Designing an antibody against a DUF2185 protein

Our target is a DUF2185 domain-containing protein from Sphingobium terrigena. The site combines largely hydrophobic strands with short helical stretches and loops rich in acidic residues.

Here is the target: MSWIFDQAPNVACIADRSIMDGRPVLTVAHYEDDHSWAFLDGSLFDPADALVVAMSEVVDRHPDLAEVADLPSGWSATRIAKGQPWLRLKDE

And here is our starting antibody Fv: VH: EVQLVESGGGLIQPGGSLRLSCAASGLTLKNRFTHWVRQAPGKGLEWVSVLSFDGRSSYADSVKGRFTISRNNSKNTLYLQMNSLRAEDTAIYYCARDFSLSPGSWGQGTLVTVSS VL: DIQMTQSPSSVSASVGDRVTITCRASQGINNFLAWYQQKPGKAPQLLIYAADTLASGVPPRFSGSGSGTDFTLTITSLQPEDFASYYCQQTLSFVPPTFGGGTKVEIK

Co-folded model of the target and the binder:
Amino acid sequence: MSWIFDQAPNVACIADRSIMDGRPVLTVAHYEDDHSWAFLDGSLFDPADALVVAMSEVVDRHPDLAEVADLPSGWSATRIAKGQPWLRLKDE
Amino acid sequence: EVQLVESGGGLIQPGGSLRLSCAASGLTLKNRFTHWVRQAPGKGLEWVSVLSFDGRSSYADSVKGRFTISRNNSKNTLYLQMNSLRAEDTAIYYCARDFSLSPGSWGQGTLVTVSS
Amino acid sequence: DIQMTQSPSSVSASVGDRVTITCRASQGINNFLAWYQQKPGKAPQLLIYAADTLASGVPPRFSGSGSGTDFTLTITSLQPEDFASYYCQQTLSFVPPTFGGGTKVEIK
């Protein structure tokens, strides 16, 4: 059993186009109200680049997301670059 | 319980301005997409605007240059400033977060009527 | 933008009937399609996402199918509370979202 996220692999999540095209994920949100996830390449996210894809489409492309699979709902995580530490903050 | 409550609608003359508010409870609007969607009487759903995580926005062509979306994170409230209103802006305006997986992602709407 | 073409625009049916509503995307959207129900005077409510997954609390008489460009919502035994308008929405390009024109289901 290698899948460790609270949402199943086929459940929808928000992703930006750049991380689907290979750029690293630098921002993650785990929403408290519906337990859905968002995965982005940074905090300066262009809304025109937003996609809705399956969780597996993102996680399979970005296996280092295992580092934040335990992020509690209602929290966000950011990092400066791939391989750098995640900063976790409660959404308030 | 998640609630989105729109307010600020009313009757206004063409060329006037209104500011709509969407107060959220049971969820935090920070760090998520938030949208305005409208529905003219007897018509279908029309997307109006979106605000992103960092406050960048996008607008439907029909409202670009006249409407401004914004958010006050400390009040957990989304806004739509509507200027230079036209009769075709008459609609029920809904706020919605990200068209998410969960039912009840939409508010109940606020009616804007633009009429001479 | 991805255009969504929904048909029929209205249908009149009896309680117990099978109702089928279709939605076609102007380009491939995989399974990223949602269906909404809107009762008169109410906000839209999510019925189905990912083309075929029922939202929480949705009765099993509702089903969705399709992938790519062609999608179907089916009500297998129409009930009086199903009198409503139905909208599809593509969810591949989340910004801007685009909606089908709607289908009004009238119960005779």

Binder residues carry HC or LC, for heavy or light chain; unlabelled residues are the target's. Numbering is sequential along each chain. Nothing here is measured: structures and binding effects alike are a prediction model's presumably reasonable guesses.

Trial 1. We change LC leucine 92 to tyrosine, phenylalanine 94 to isoleucine and proline 97 to threonine. LC Leu92 pairs backbones with Val52, LC Phe94 rests against Ile14, Ala50, Leu51 and Val52, and LC Pro97 has no steady contact. Predicted affinity turns out higher, making this the running best. LC Tyr92 adds contact with Leu51, while LC Ile94 keeps the packing and gains a backbone hydrogen bond to Ala50, perhaps because a smaller side chain lets the backbones approach. Elsewhere, HC Arg32 gains a salt bridge to Asp34.

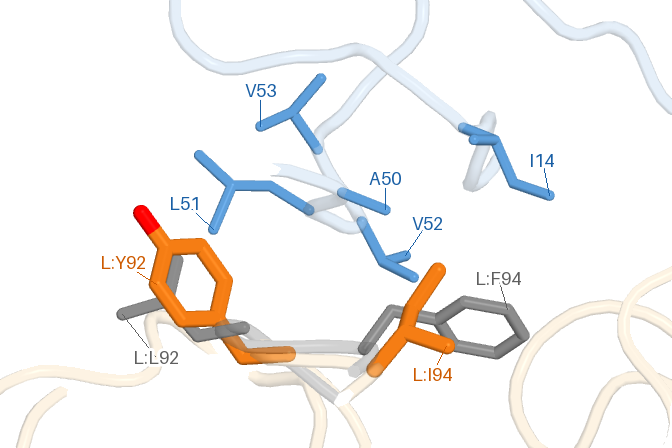
LC leucine 92 to tyrosine and phenylalanine 94 to isoleucine, old side chains gray and new orange, with target Ile14 and Ala50 to Val53 in blue. Dashes in these pictures mark polar contacts in a single prediction; the discussion ignores those that don't recur across predictions.

Trial 2. We change HC phenylalanine 53 to arginine, arginine 56 to lysine and leucine 101 to phenylalanine, plus LC phenylalanine 32 to serine. The first two touch Phe45, the others the strands around Ala12. Predicted binding strength seems lower than for the running best. HC Arg53 and HC Phe101 only graze the target, HC Lys56 loses Phe45, and LC Ser32 trades packing for a hydrogen bond. Lost hydrophobic contact probably explains it.

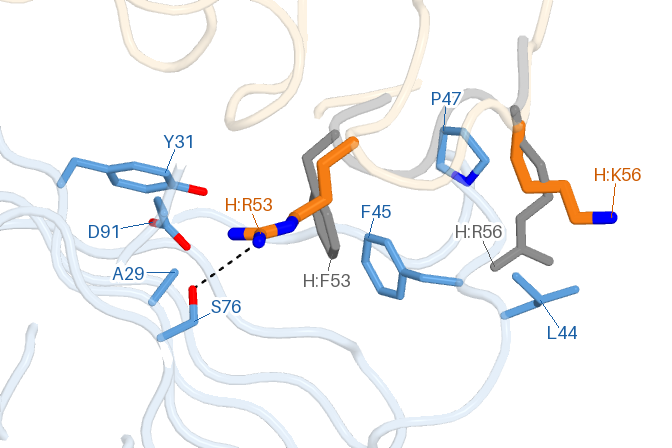
HC arginine 56 to lysine and phenylalanine 53 to arginine, near Tyr31, Phe45 and Pro47.

Trial 3. Now take HC arginine 56 to leucine, arginine 97 to histidine and leucine 101 to histidine. These contact, respectively, Phe45 and Pro47, Asp33, and Ala12 through Ile14. So edited, the binder is expected to bind far less strongly. No reliable complex emerges. Histidine, polar but mostly uncharged, may replace neither a salt bridge nor a hydrophobic contact.

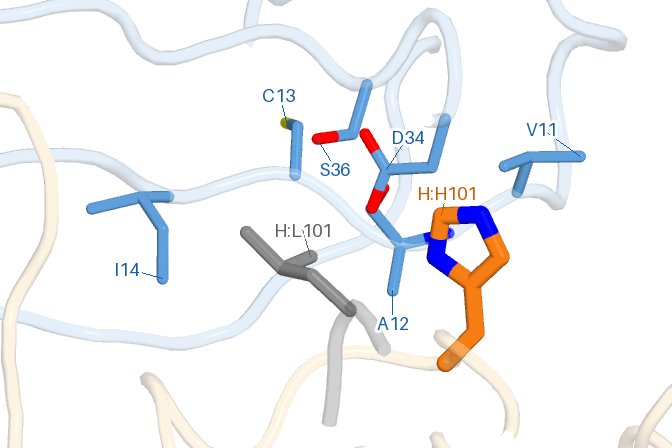
HC leucine 101 to histidine, beside Ala12, Cys13 and Ile14.

Trial 4. We change HC serine 52 to valine and arginine 56 to tryptophan, both touching Pro47, and LC threonine 91 to phenylalanine, at the fringe of Val52. This variant is a far weaker binder in the prediction. Its placement is uncertain, but all the replacements add bulk, so crowding is plausible.

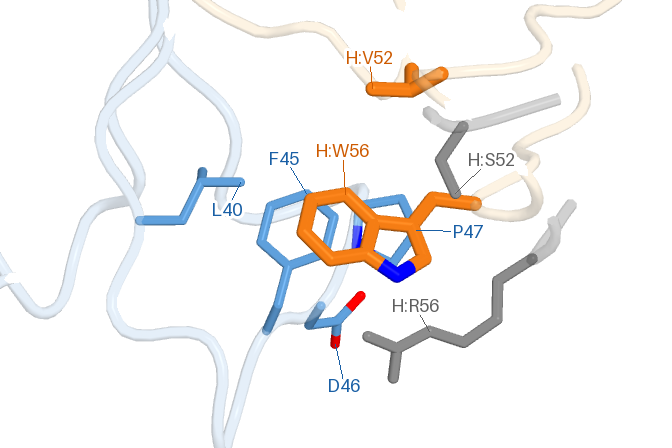
HC arginine 56 to tryptophan and serine 52 to valine, overlaid on the earlier pose near Phe45 and Pro47.

Trial 5. Consider HC phenylalanine 33 to leucine, phenylalanine 53 to proline, arginine 56 to valine and serine 100 to arginine. The first three lie against Phe45, the last against Val52. Computed affinity increases, and we carry these substitutions forward. HC Leu33 and HC Pro53 still meet Phe45, and HC Val56 spans Leu44 through Pro47. HC Arg100 hydrogen-bonds to Gln7 and Asp34, and HC Ser52 to the Phe45 backbone, although LC Ile94 loses its bond to Ala50. Compact side chains may fit around Phe45 better while arginine suits the acidic loop; we cannot separate their effects.

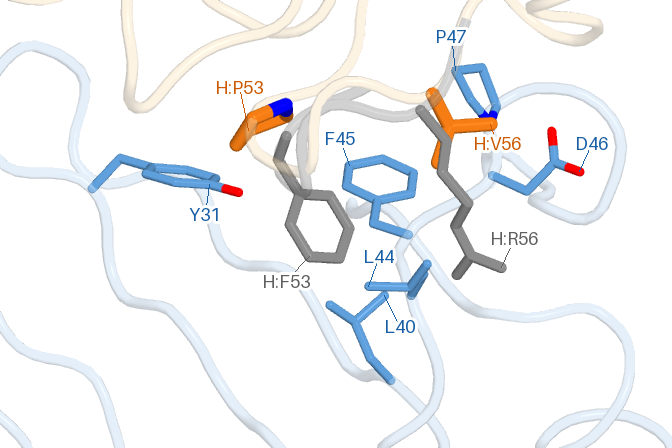
HC arginine 56 to valine and phenylalanine 53 to proline, beside Leu44 through Pro47.

Trial 6. We change HC leucine 33 to asparagine, serine 58 to lysine and arginine 100 to glutamate, plus LC asparagine 30 to isoleucine. HC Leu33 covers Phe45 and Pro47, HC Arg100 holds Gln7 and Asp34, and the others are peripheral. With these in place, modelled binding is far weaker, with no dependable pose. Glutamate probably repels Asp34, and asparagine may suit the hydrophobic patch poorly.

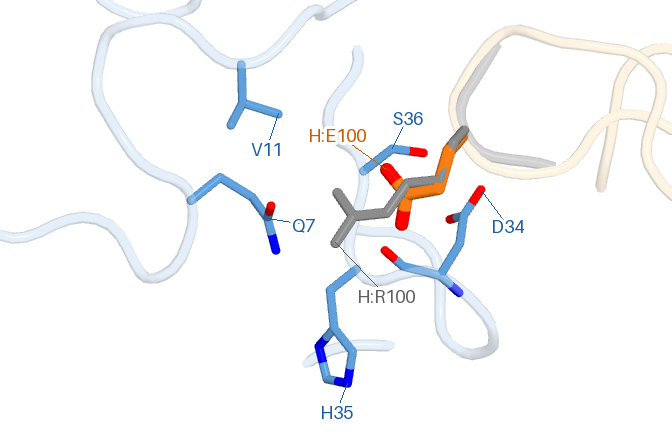
HC arginine 100 to glutamate, overlaid on the earlier pose near Gln7 and Asp34.

Trial 7. Here we have HC serine 58 to isoleucine, with LC asparagine 31 to leucine and isoleucine 94 to lysine. The first two skim the target, while LC Ile94 sits against Pro47, Ala50 and Val52. Predicted affinity turns out much lower. We have no trustworthy contacts, but burying lysine's charge among nonpolar residues is a likely cost.

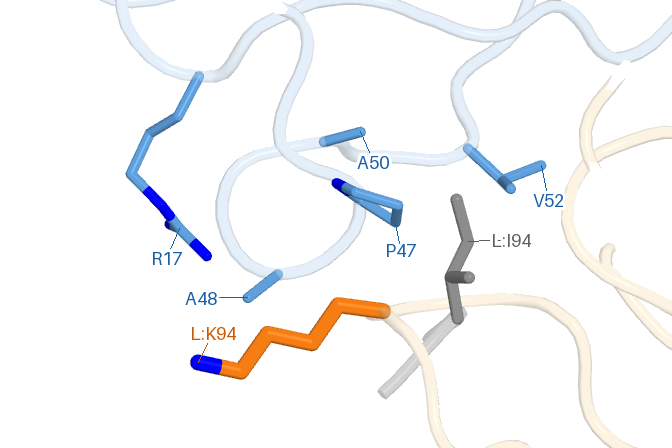
LC isoleucine 94 to lysine, with Arg17, Pro47, Ala50 and Val52.

Trial 8. We change HC arginine 32 to asparagine and leucine 33 to aspartate, plus LC tyrosine 92 to phenylalanine. HC Arg32 forms salt bridges with Asp33 and Asp34, HC Leu33 meets Phe45, and LC Tyr92 pairs backbones with Val52. Computed binding strength seems far below the running best, and the pose is unresolved. Removing a positive charge and adding a negative one near acidic residues probably hurts.

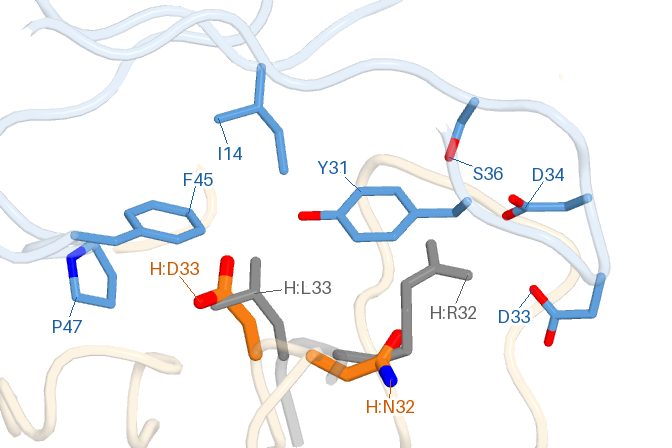
HC arginine 32 to asparagine and leucine 33 to aspartate, overlaid on the earlier pose near Asp33, Asp34 and Phe45.

Trial 9. Now take HC leucine 101 to isoleucine and LC serine 93 to arginine. The leucine lies on Ala12, Cys13, Ile14 and Val52; the serine has no lasting partner. So edited, the binder is predicted to bind more strongly, and becomes the running best. HC Ile101 keeps the same neighbours, LC Arg93 approaches the similarly charged Arg17, and LC Tyr92 loses its backbone bond. These contacts do not explain the gain.

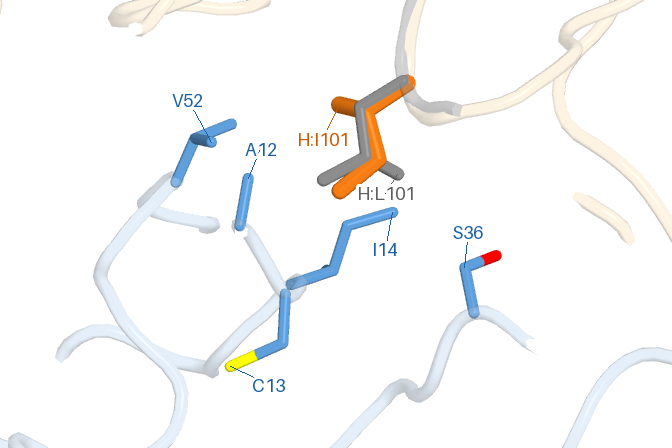
HC leucine 101 to isoleucine, beside Ala12, Cys13, Ile14 and Val52.

Trial 10. We change HC arginine 32 to phenylalanine and arginine 100 to asparagine. Both engage Asp34, and the former also holds Asp33. This variant is modelled as a much weaker binder, with no settled placement. Presumably the acidic loop needs positive partners, which neither replacement supplies.

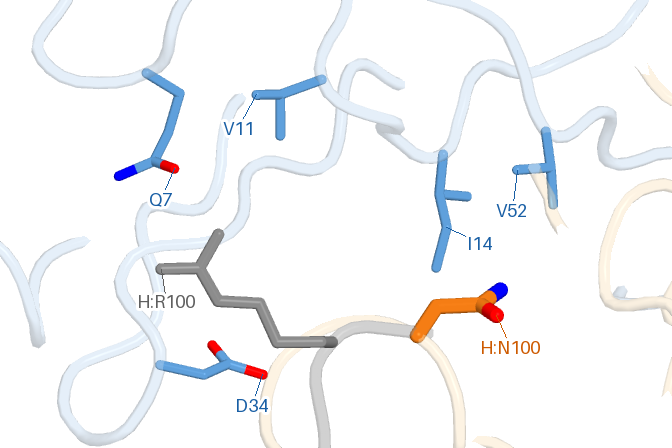
HC arginine 100 to asparagine, overlaid on the earlier pose near Gln7 and Asp34.

Trial 11. Consider HC asparagine 31 to arginine, leucine 33 to aspartate and isoleucine 101 to threonine, plus LC asparagine 30 to arginine. HC Asn31 bonds to the Glu92 backbone, HC Leu33 and HC Ile101 cover hydrophobic patches, and LC Asn30 has no steady contact. Predicted affinity decreases sharply. The structure is uncertain, but polar replacements facing Phe45 and Ile14 are reasonable suspects.

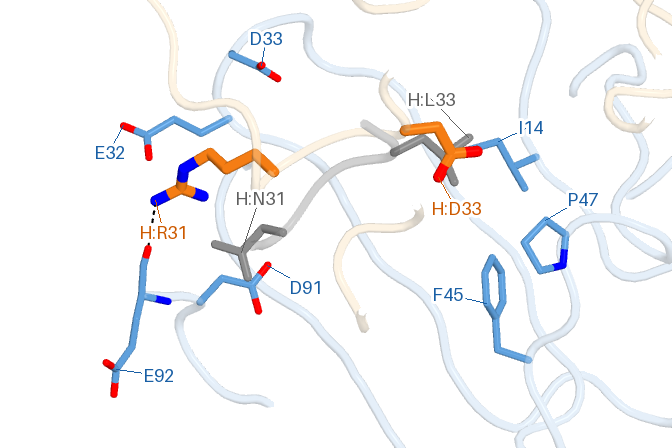
HC asparagine 31 to arginine and leucine 33 to aspartate, with Phe45, Pro47 and Glu92.

Trial 12. We change HC asparagine 31 to tryptophan and arginine 32 to phenylalanine. The asparagine reaches Glu92; the arginine contacts Tyr31, Asp33, Asp34 and Ser36. With these in place, computed binding is far weaker, without a credible pose. Every variant replacing HC Arg32 has dropped steeply, suggesting its salt bridges matter, though none isolates it.

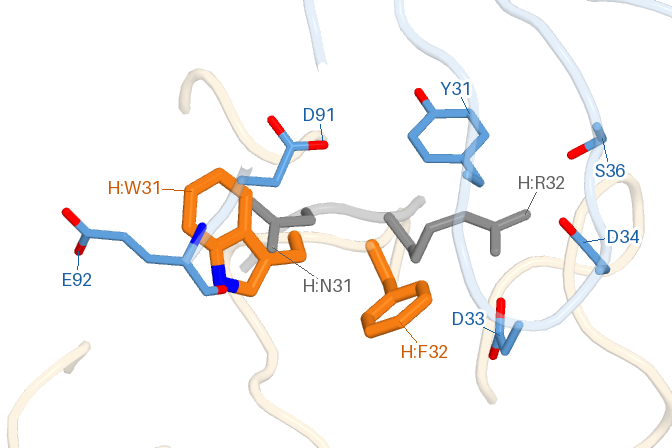
HC arginine 32 to phenylalanine and asparagine 31 to tryptophan, overlaid on the earlier pose near Asp33, Asp34 and Glu92.

Trial 13. Here we have HC asparagine 31 to aspartate, valine 56 to proline and arginine 97 to proline, plus LC asparagine 31 to serine. These touch, respectively, Glu92, Leu44 through Pro47, Asp33 and, faintly, Asn10. Predicted affinity turns out far lower, and the binder cannot be placed reliably. Prolines may distort the loops, while the charge changes probably disfavor this acidic surface.

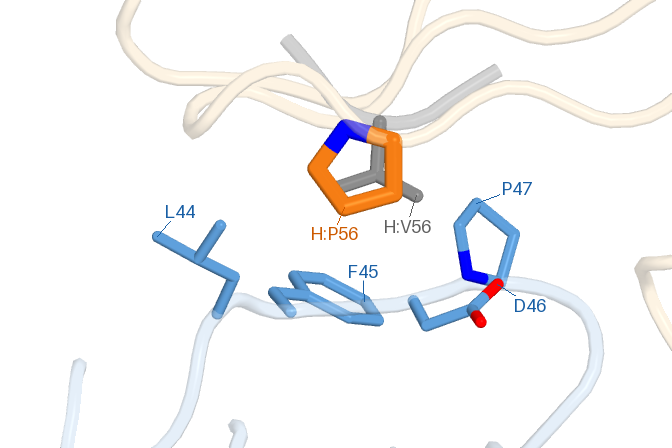
HC valine 56 to proline, overlaid on the earlier pose beside Leu44 through Pro47.

Trial 14. We change HC lysine 30 to isoleucine, with LC tyrosine 92 to leucine, arginine 93 to proline and isoleucine 94 to proline. The lysine forms a salt bridge with Glu92; the LC stretch lies by Val52 and Arg17. Modelled binding strength seems much lower, with no convincing complex. Consecutive prolines may reshape the LC loop, compounding the lost salt bridge.

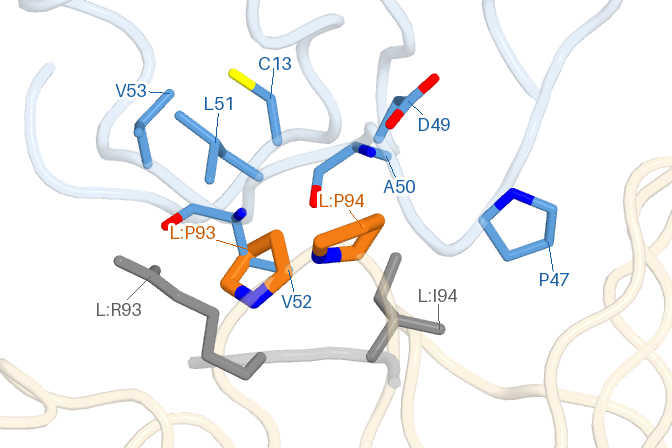
LC arginine 93 and isoleucine 94 to proline, overlaid on the earlier pose near Ala50 through Val53.

Trial 15. Now take HC lysine 30 to serine and serine 58 to tyrosine, plus LC tyrosine 92 to glutamate. HC Lys30 pairs with Glu92, HC Ser58 brushes Asp46 and Ala48, and LC Tyr92 grazes Val52. So edited, the binder is expected to bind far less strongly. HC Tyr58 gains a hydrogen bond to Asp46 and packing alongside it. However, the bonds to Glu92 disappear, and HC Ser52 and HC Val56 stop packing against Phe45. Those losses apparently outweigh the gains.

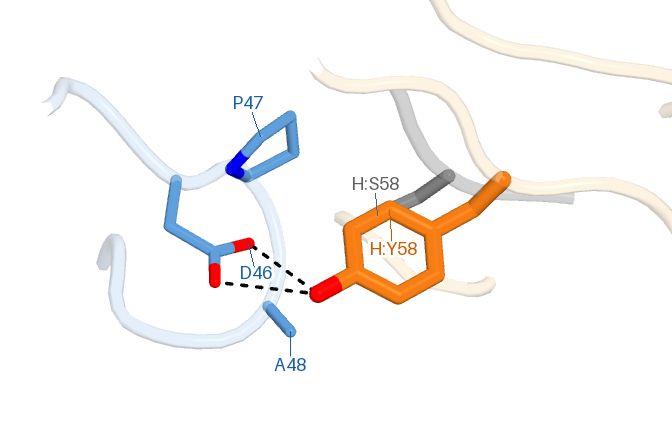
HC serine 58 to tyrosine, beside Asp46, Pro47 and Ala48.

Our best design combines the substitutions of trials 1, 5 and 9, and is predicted to bind far better than the start.

Here is its sequence: VH: EVQLVESGGGLIQPGGSLRLSCAASGLTLKNRLTHWVRQAPGKGLEWVSVLSPDGVSSYADSVKGRFTISRNNSKNTLYLQMNSLRAEDTAIYYCARDFRISPGSWGQGTLVTVSS VL: DIQMTQSPSSVSASVGDRVTITCRASQGINNFLAWYQQKPGKAPQLLIYAADTLASGVPPRFSGSGSGTDFTLTITSLQPEDFASYYCQQTYRIVPTTFGGGTKVEIK

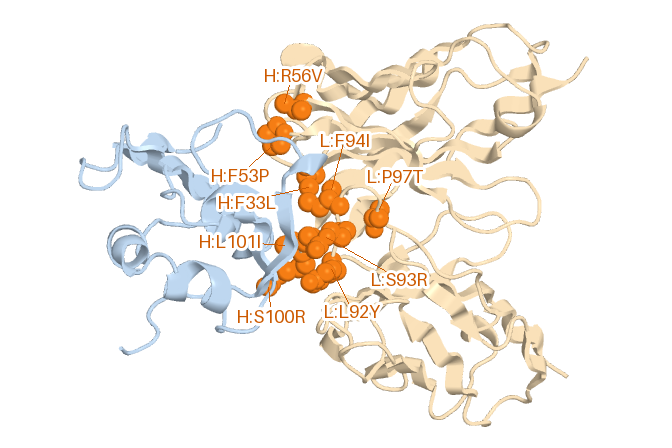
The final complex, target pale blue and binder pale orange, with side chains differing from the start as orange spheres.

So what does this target want? Substitutions always come in groups here, so individual preferences remain inferences. At the acidic loops, the predictions favor positive side chains: HC Arg32, HC Arg97 and HC Arg100 around Asp33 and Asp34, and HC Lys30 at Glu92. Around Phe45 and Pro47, they favor compact nonpolar residues, namely HC Leu33, HC Pro53 and HC Val56, with the small HC Ser52 bonding to backbone. On the strands around Ile14 and Val52, they favor hydrophobic cover from HC Ile101, LC Phe32 and LC Ile94.

The predictions argue against removing those positive charges, putting polar or charged groups on the hydrophobic patches, adding bulk at HC 52 and 56, or introducing proline at HC 97 or LC 93 and 94. They also suggest that new contacts at the rim are poor compensation for losing established ones.